Engineer: The target is a SirA-like protein from Eubacteriales, possibly just one domain, and the binder is a nanobody.

Target sequence: MKHNIFDARGRSCPEPVLITKQAVENFKGSSFEVIVDSVVAVENIKRFVKSKGLNIKVIENNEDYNILIQK

Starting nanobody: QVQLVETGGGLVQAGGSLRLSCAASGSTSSINIIGWFRQAPGKEREFVATIRWNGSRTYYADSVKGRFTISRDNGKNMVYLQMHSLKPEDTAIYYCAATDTYSLTDPEAHPYWGQGTQVTVSS

The predicted pose of the binder on its target:
């Protein structure tokens, strides 16, 4: 199974949202993931994703957050 | 333009260890993420492990976590994949691949590829 995962760890705002925006505009599947390491990035991505009418699920793994984004 | 050359493949018994090396040359300042993919006979290329070019973050496929370690030698533009507890299902051609994007796992998002090195794990 193909794994579409983008790495936004260690990036300061607004870069994690910009990475997510680029992935939304260019992905061909039904879902992808973005990994971040800050709660602020999670909240900013949530706001962006909801504004696009997409579904979001956040999974905390250790100190990282795996954000699943689905159409 | 980035050139990647893999070495270190070979035949090893199940449970054994092997270390792969990838030498990067050319416009290496454009690399953001570099890592390893593999392709078993009759299968699509699959993600194995990646590391940020600056060494700050790694990411592993679930199937190799705890057995494989990716590392970098910044001074020599080298990336290594240390493989332990090898299984027959690890048999594949292993490719070094690099991208200037943030994509970890999509081979189509990686424009730079080495020629591959064969790893064969016998039972």
């Amino acid at each position: 199974m193909k794994h579409n995962i983008f790495d936004a760890r260690g990036r300061s705002c607004p870069e994690p949202v910009l990475i997510t925006k680029q992935a939304v505009e260019n992905f061909k599947g039904s879902s992808f993931e973005v990994i971040v390491d800050s709660v602020v990035a999670v909240e900013n991505i949530k706001r962006f994703v909801k504004s696009k009418g997409l579904n979001i699920k956040v999974i905390e793994n250790n100190e990282d957050y795996n954000i699943l984004i689905q159409k | 333009q980035v050139q990647l050359v893999e070495t270190g493949g070979g035949l090893v018994q199940a449970g054994g260890s092997l270390r792969l090396s990838c030498a990067a040359s050319g416009s290496t300042s454009s690399i953001n993420i570099i890592g390893w993919f593999r392709q078993a006979p009759g299968k699509e290329r699959e993600f194995v492990a990646t590391i940020r070019w600056n060494g700050s973050r790694t990411y592993y496929a679930d199937s190799v976590k705890g057995r494989f370690t990716i590392s970098r030698d910044n001074g020599k533009n080298m990336v290594y994949l240390q493989m332990h507890s090898l299984k027959p299902e690890d048999t594949a051609i292993y490719y070094c691949a690099a991208t200037d994007t943030y994509s970890l796992t999509d081979p189509e998002a990686h424009p730079y590829w080495g020629q591959g090195t064969q790893v064969t794990v016998s039972s």

Where is the site?

Analyst: On the target, it runs from Lys2 through the Ile5–Asp7 strand to the Arg9–Arg11 loop, with Glu15 and Ile19 on a helix and Ile35 and Asp37 alongside. All structures and binding effects here are computed, and none is measured. Residues are numbered sequentially, without an antibody scheme, and each nanobody mutant is compared with the parent, the best design so far.

Engineer: Take p.Ile33Arg/p.Thr58Tyr/p.Tyr59Leu. Ile33 in CDR1 grazes target Asp7. In CDR2, Thr58's backbone hydrogen-bonds to target Arg9, and Tyr59 rests on target Ile5 and Ile35.

Analyst: Predicted affinity decreases sharply, and no reliable pose emerges. Leucine may cover the two isoleucines less well than an aromatic ring, but the three mutations can't be separated.

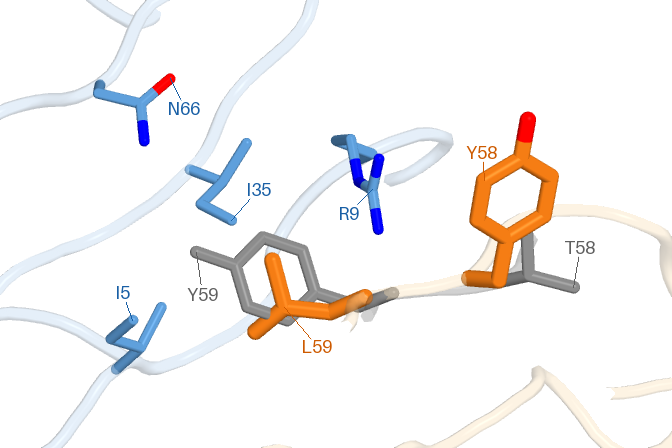
Mutations p.Tyr59Leu/p.Thr58Tyr near target Ile5, Arg9 and Ile35, with old side chains gray, new ones orange and target residues blue. Here and below, any dashes link polar atoms that lie close in one sampled model; some don't hold up in repeat predictions, and the text doesn't count them.

Engineer: What about p.Ser103Arg/p.Leu104Val in CDR3? Ser103 touches target Phe6, while Leu104 pairs backbones with target Ile5 and packs against it and Asp7.

Analyst: The predicted effect is strongly negative, with the placement uncertain. A long, charged arginine or a shorter, branched valine might fit poorly along that strand.

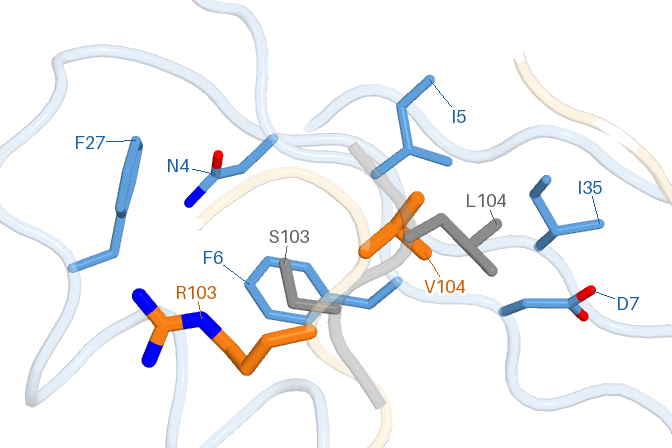
Mutations p.Leu104Val/p.Ser103Arg beside target Ile5, Phe6 and Asp7.

Engineer: And p.Tyr59Thr/p.Leu104Asn? Both original residues lie against target Ile5.

Analyst: That is computed to be very unfavorable. There is no trustworthy pose, but two smaller, polar side chains would plausibly leave this hydrophobic patch poorly covered.

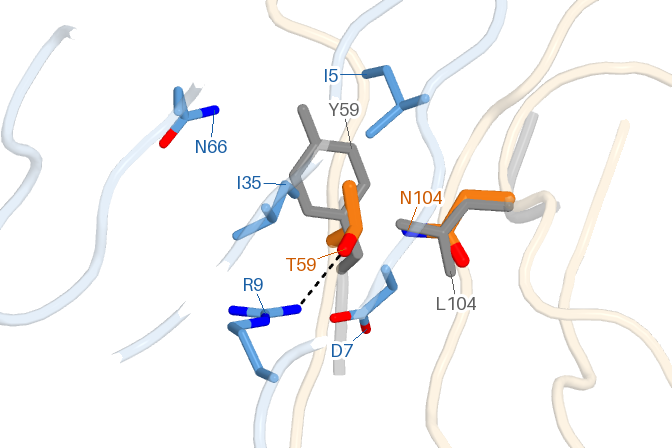
Mutations p.Leu104Asn/p.Tyr59Thr with target Ile5, Asp7 and Ile35.

Engineer: How does p.Thr58Ser/p.Tyr59Met fare, at the backbone bond to target Arg9 and the ring on target Ile5 and Ile35?

Analyst: Predicted affinity decreases, and the binding geometry is unresolved. Methionine is hydrophobic but flexible, so the ring's flat shape may matter, though the serine could also contribute.

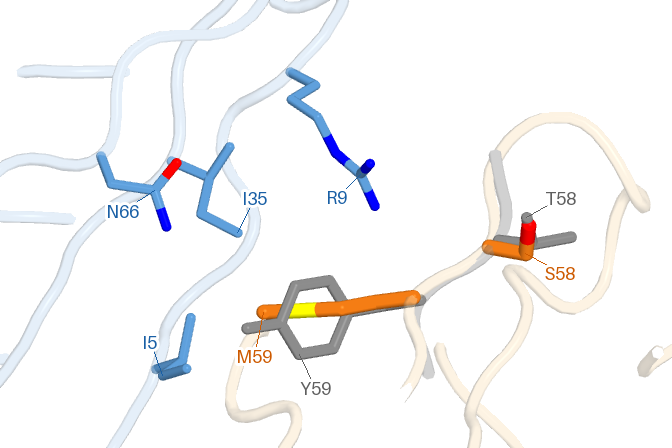
Mutations p.Tyr59Met/p.Thr58Ser near target Ile5, Arg9 and Ile35.

Engineer: Consider p.Arg57Tyr/p.Tyr102Gly. Arg57 forms a salt bridge with target Asp37 and lies against the like-charged Arg9. Tyr102 pairs backbones with target Asp7, packs against Arg11 and Ile19, and hydrogen-bonds to Glu15.

Analyst: The predicted effect is large and negative, without a dependable pose. Glycine removes a well-connected side chain and loosens the loop, a likely cost, but neither mutation is isolated.

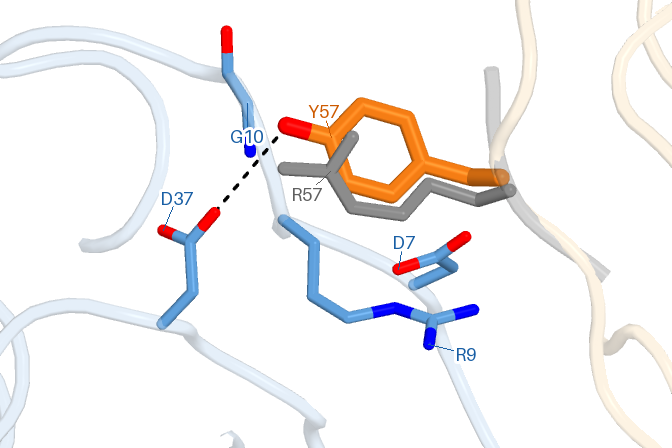
Mutation p.Arg57Tyr with target Arg9, Gly10 and Asp37.

Engineer: What happens with p.Tyr59His/p.Ser103Thr/p.Asp106Thr? Tyr59 covers the target's two isoleucines, Ser103 meets its Phe6, and Asp106 brushes its Asn4.

Analyst: Predicted affinity decreases steeply, and the nanobody can't be placed with confidence. Histidine keeps a ring, but a smaller, more polar one. Every mutant lacking Tyr59 has fallen behind, always with other mutations present.

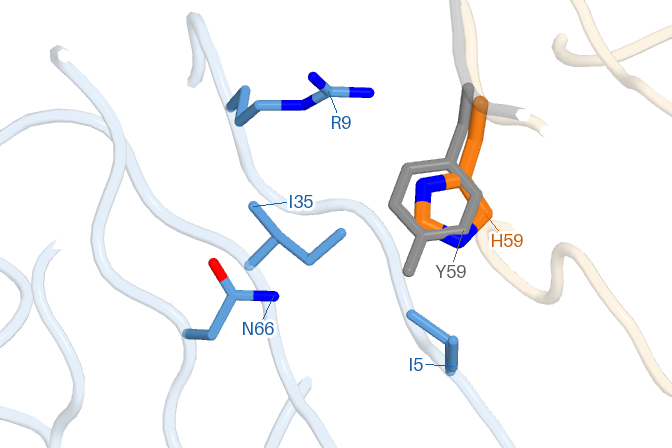
Mutation p.Tyr59His by target Ile5 and Ile35.

Engineer: Now p.Arg52Ile/p.Thr58Gly/p.Glu108Met. Arg52 makes a salt bridge with target Asp7 and bonds to Arg9's backbone, near the positive charges of Arg9 and Arg11. Thr58 also bonds to target Arg9, and Glu108 pairs with target Lys2.

Analyst: The combination is computed to be highly unfavorable and yields no credible pose. Neither isoleucine nor methionine can form a salt bridge, so lost charge pairing is a reasonable guess.

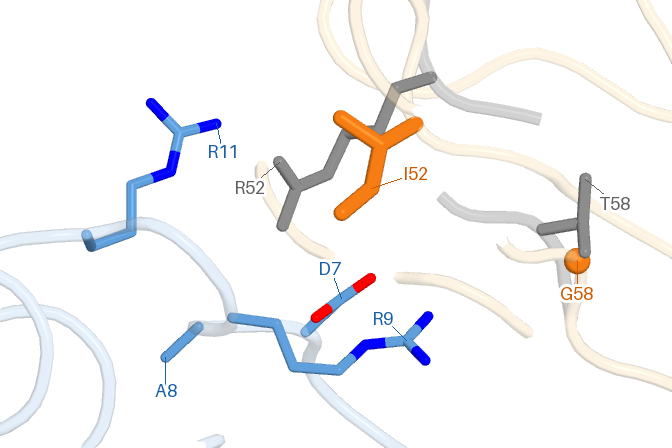
Mutations p.Arg52Ile/p.Thr58Gly near target Asp7, Arg9 and Arg11.

Engineer: And p.Ile33Thr/p.Arg57Lys, where Ile33 skims target Asp7 and Arg57 contacts target Arg9 and Asp37?

Analyst: Predicted affinity is essentially unchanged, so the parent stays. Thr33 makes no lasting contact. Lys57 keeps the packing on target Arg9 and the salt bridge to Asp37, apparently doing arginine's job.

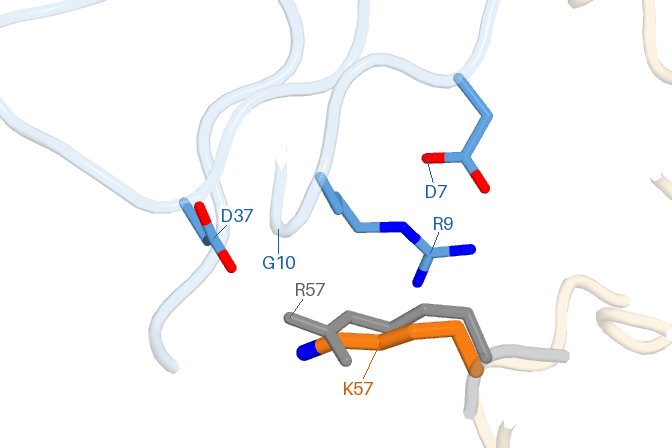
Mutation p.Arg57Lys with target Arg9 and Asp37.

Engineer: What does p.Gly55Leu do? That CDR2 glycine has no steady contact with the target.

Analyst: The predicted effect is positive, and this mutant becomes the parent. Leu55 only grazes target Arg9 and Gly10. Elsewhere, Arg52 packs against target Asp7 and is no longer close to Arg9's charge, Arg57 gains a salt bridge to target Asp64, and Thr105 loses its bond to target Ile5's backbone. The benefit may come from a shift of the loop.

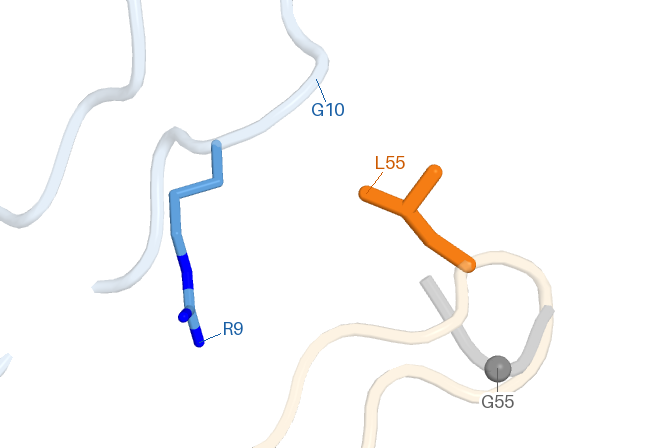
Mutation p.Gly55Leu near target Arg9 and Gly10, with the old binder laid onto the new pose.

Engineer: Then p.Ile33Leu, at that faint contact with target Asp7?

Analyst: It is computed to be unfavorable. Leu33 still just brushes target Asp7, Asp106 picks up target His3, and Arg57 loses target Asp64. The local contacts don't explain the result.

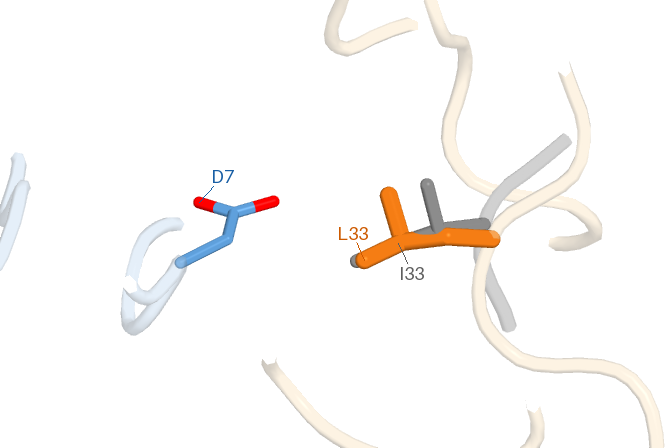
Mutation p.Ile33Leu beside target Asp7.

Engineer: How about p.Asn32Thr/p.Tyr102Gln/p.Leu104Val? Asn32 hydrogen-bonds to target Arg11, Tyr102 reaches target Arg11, Glu15 and Ile19, and Leu104 sits on target Ile5 and Asp7.

Analyst: Predicted affinity decreases greatly. Thr32 hardly reaches target Arg11. Gln102 bonds to that arginine and still touches Ile19, but loses Glu15. Val104 keeps its contacts and adds target Phe6, and both backbone pairings survive. That suggests the pairings alone aren't enough, and that the ring or the lost side-chain bonds matter.

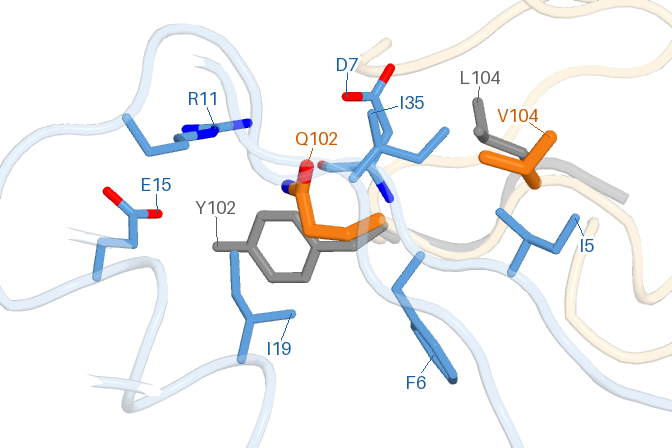
Mutations p.Tyr102Gln/p.Leu104Val among target Ile5, Phe6, Asp7, Arg11, Glu15 and Ile19.

Engineer: Take p.Leu55Gly/p.Thr105Asn. Leu55 skims target Arg9 and Gly10, while Thr105 packs against target Ile5 and bonds to His3's backbone.

Analyst: Predicted affinity increases, making this the parent. Gly55 has no steady contact, while Asn105 bonds to the backbones of target His3 and Ile5 and packs against Asn4 and Ile5. Asp106 gains a salt bridge to target Lys28, and Arg57 loses target Asp64. With glycine restored, Asn105 is the only difference from the start, so it earns the gain over that design. Its amide can both donate and accept hydrogen bonds, which probably suits an exposed backbone.

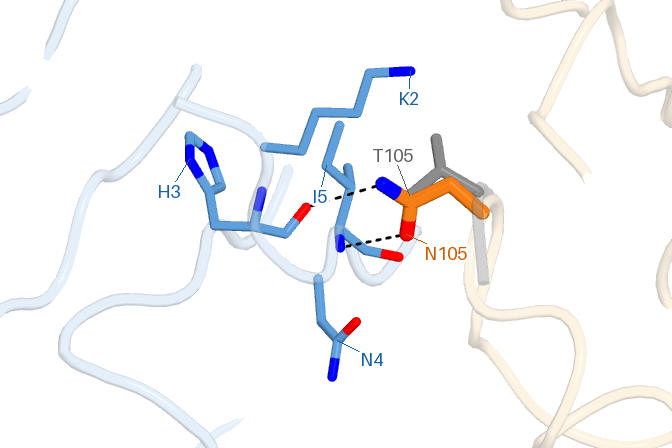
Mutation p.Thr105Asn along target His3, Asn4 and Ile5.

Engineer: What of p.Arg57Gln/p.Asn105Ser/p.Asp106Tyr? Arg57 pairs with target Asp37, Asn105 holds the target backbone twice, and Asp106 contacts target Asn4 and Lys28.

Analyst: The predicted effect is strongly negative. Gln57 hydrogen-bonds to target Arg9 but loses Asp37, Ser105 holds only target Ile5, and Tyr106 packs against target Asn4 and Phe27 without a salt bridge. Asn32 also releases target Arg11. The new contacts seemingly can't repay those polar losses.

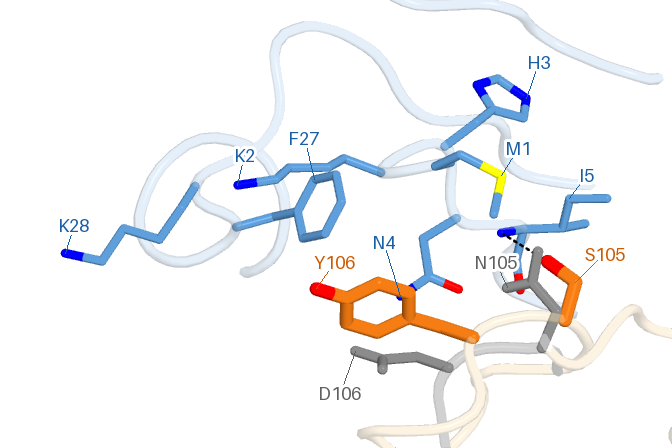
Mutations p.Asn105Ser/p.Asp106Tyr near target His3, Asn4, Ile5, Phe27 and Lys28.

Engineer: And p.Gly55Leu/p.Arg57Tyr/p.Asp100Glu? Of the three, only Arg57 steadily touches the target, at Arg9 and Asp37.

Analyst: This mutant is computed to be unfavorable. Tyr57 packs against target Arg9 and Gly10 and hydrogen-bonds to Asp37, while Leu55 and Glu100 make no stable contact. Arg52 loses a bond to target Asp7's backbone, Asn105 loses target Asn4, and Asp106 loses target Lys28. Which mutation is responsible is unclear.

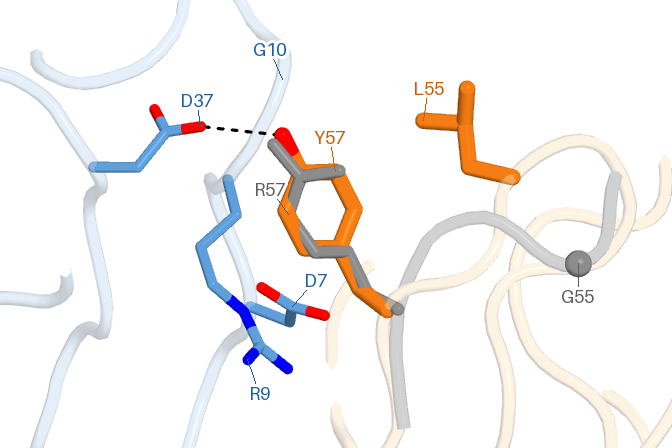
Mutations p.Arg57Tyr/p.Gly55Leu by target Arg9, Gly10 and Asp37.

Engineer: How does p.Arg52Asn/p.Arg57Ile do? Those arginines form salt bridges with target Asp7 and Asp37, respectively.

Analyst: Predicted affinity decreases markedly, and no convincing pose is found. Both aspartates probably go without a partner, which may outweigh any relief of repulsion from the target's arginines.

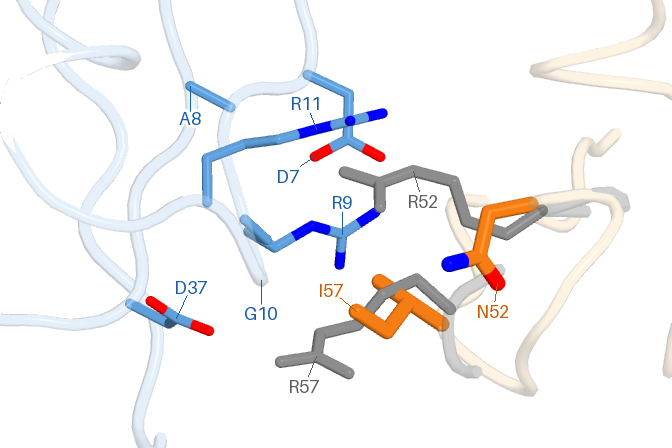
Mutations p.Arg57Ile/p.Arg52Asn with target Asp7, Arg9 and Asp37.

Engineer: Consider p.Arg57Ser/p.Leu104Tyr/p.Asn105His. Arg57 reaches target Asp37, and the other two bond to the backbone around target Ile5.

Analyst: It is computed to be very unfavorable, with the pose in doubt. Two rings might crowd the strand, and serine may be too short to reach target Asp37.

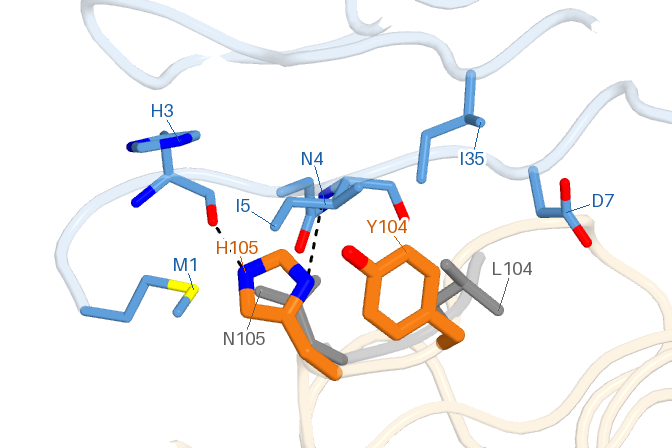
Mutations p.Asn105His/p.Leu104Tyr near target His3, Asn4 and Ile5.

Engineer: What about p.Arg57Tyr/p.Asp100Glu/p.Ser103Ile? Arg57 contacts target Arg9 and Asp37, Asp100 has no steady partner, and Ser103 touches target Phe6.

Analyst: The predicted effect is positive, and all three carry into the new parent. Tyr57 again lies on target Arg9 and Gly10 and bonds to Asp37, Glu100 stays uninvolved, and Ile103 packs against target Asn4 and Phe6. Asp106 switches its salt bridge from target Lys28 to Lys2. The earlier mutant with Tyr57 and Glu100 had Leu55 and Ser103, so the difference lies in gaining Ile103, omitting Leu55, or both. Isoleucine plausibly offers the target's phenylalanine a better hydrophobic surface.

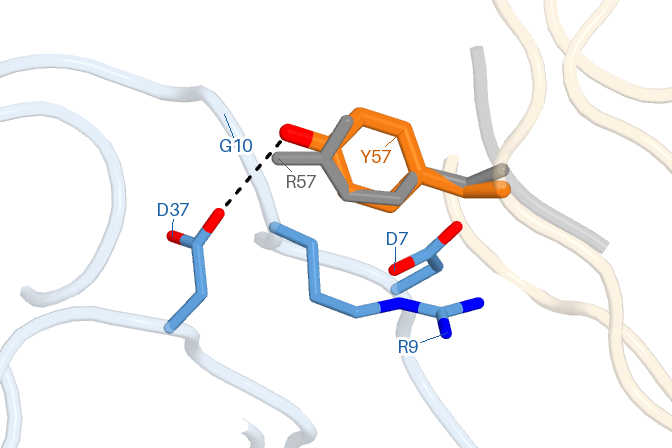
Mutation p.Arg57Tyr against target Arg9, Gly10 and Asp37.

Engineer: And p.Tyr102Trp, where tyrosine packs against target Arg11 and Ile19 and bonds to Glu15 and Asp7's backbone?

Analyst: Predicted affinity decreases. Trp102 keeps the packing and backbone pairing but loses the bond to target Glu15, and Asn32 loses target Arg11. This single mutation suggests that tyrosine's hydroxyl and size both count.

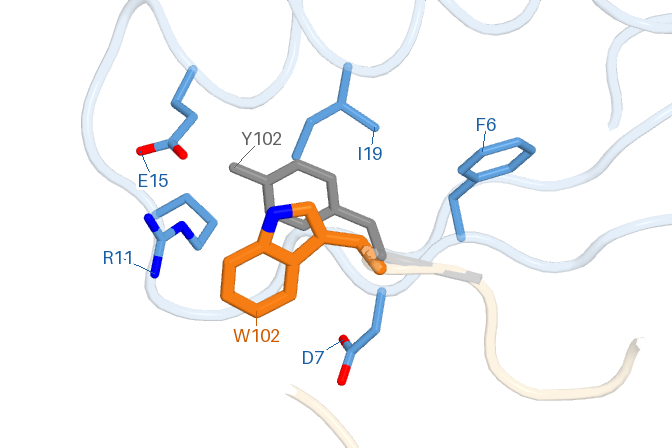
Mutation p.Tyr102Trp among target Asp7, Arg11, Glu15 and Ile19.

Engineer: Which design is best overall?

Analyst: The one carrying p.Arg57Tyr/p.Asp100Glu/p.Ser103Ile/p.Thr105Asn. Its predicted affinity is far above the start's, and its interface is modelled with confidence.

Final sequence: QVQLVETGGGLVQAGGSLRLSCAASGSTSSINIIGWFRQAPGKEREFVATIRWNGSYTYYADSVKGRFTISRDNGKNMVYLQMHSLKPEDTAIYYCAATETYILNDPEAHPYWGQGTQVTVSS

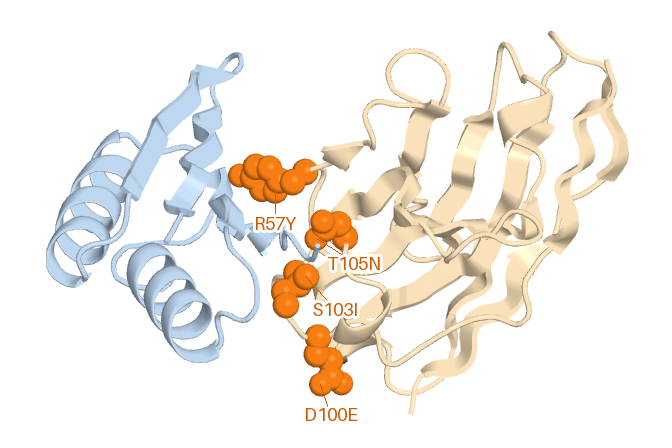
The final complex, with the target pale blue, the binder pale orange and side chains that differ from the start as orange spheres.

Engineer: So what does this target want from a binder?

Analyst: The predictions favor a CDR3 that pairs backbones with the target's Ile5–Asp7 strand. They favor tyrosine at 102 to reach target Glu15, leucine at 104 against target Ile5, and asparagine at 105 for the target backbone. Isoleucine at 103 appears to suit target Phe6, and the acidic Asp106 and Glu108 meet target Lys2.

In the other loops, they favor Tyr59 over target Ile5 and Ile35, Arg52 opposite target Asp7, and Asn32 by target Arg11, with Thr58's backbone bonded to target Arg9. Position 57 accepts arginine, lysine or, in a suitable setting, tyrosine, each able to lie along target Arg9 and reach Asp37.

They weigh against tryptophan at 102 and leucine at 33. They also discourage shrinking the hydrophobic side chains at 59 and 104 or leaving the target's aspartates unpaired, though that evidence comes from combined mutations, often with uncertain poses.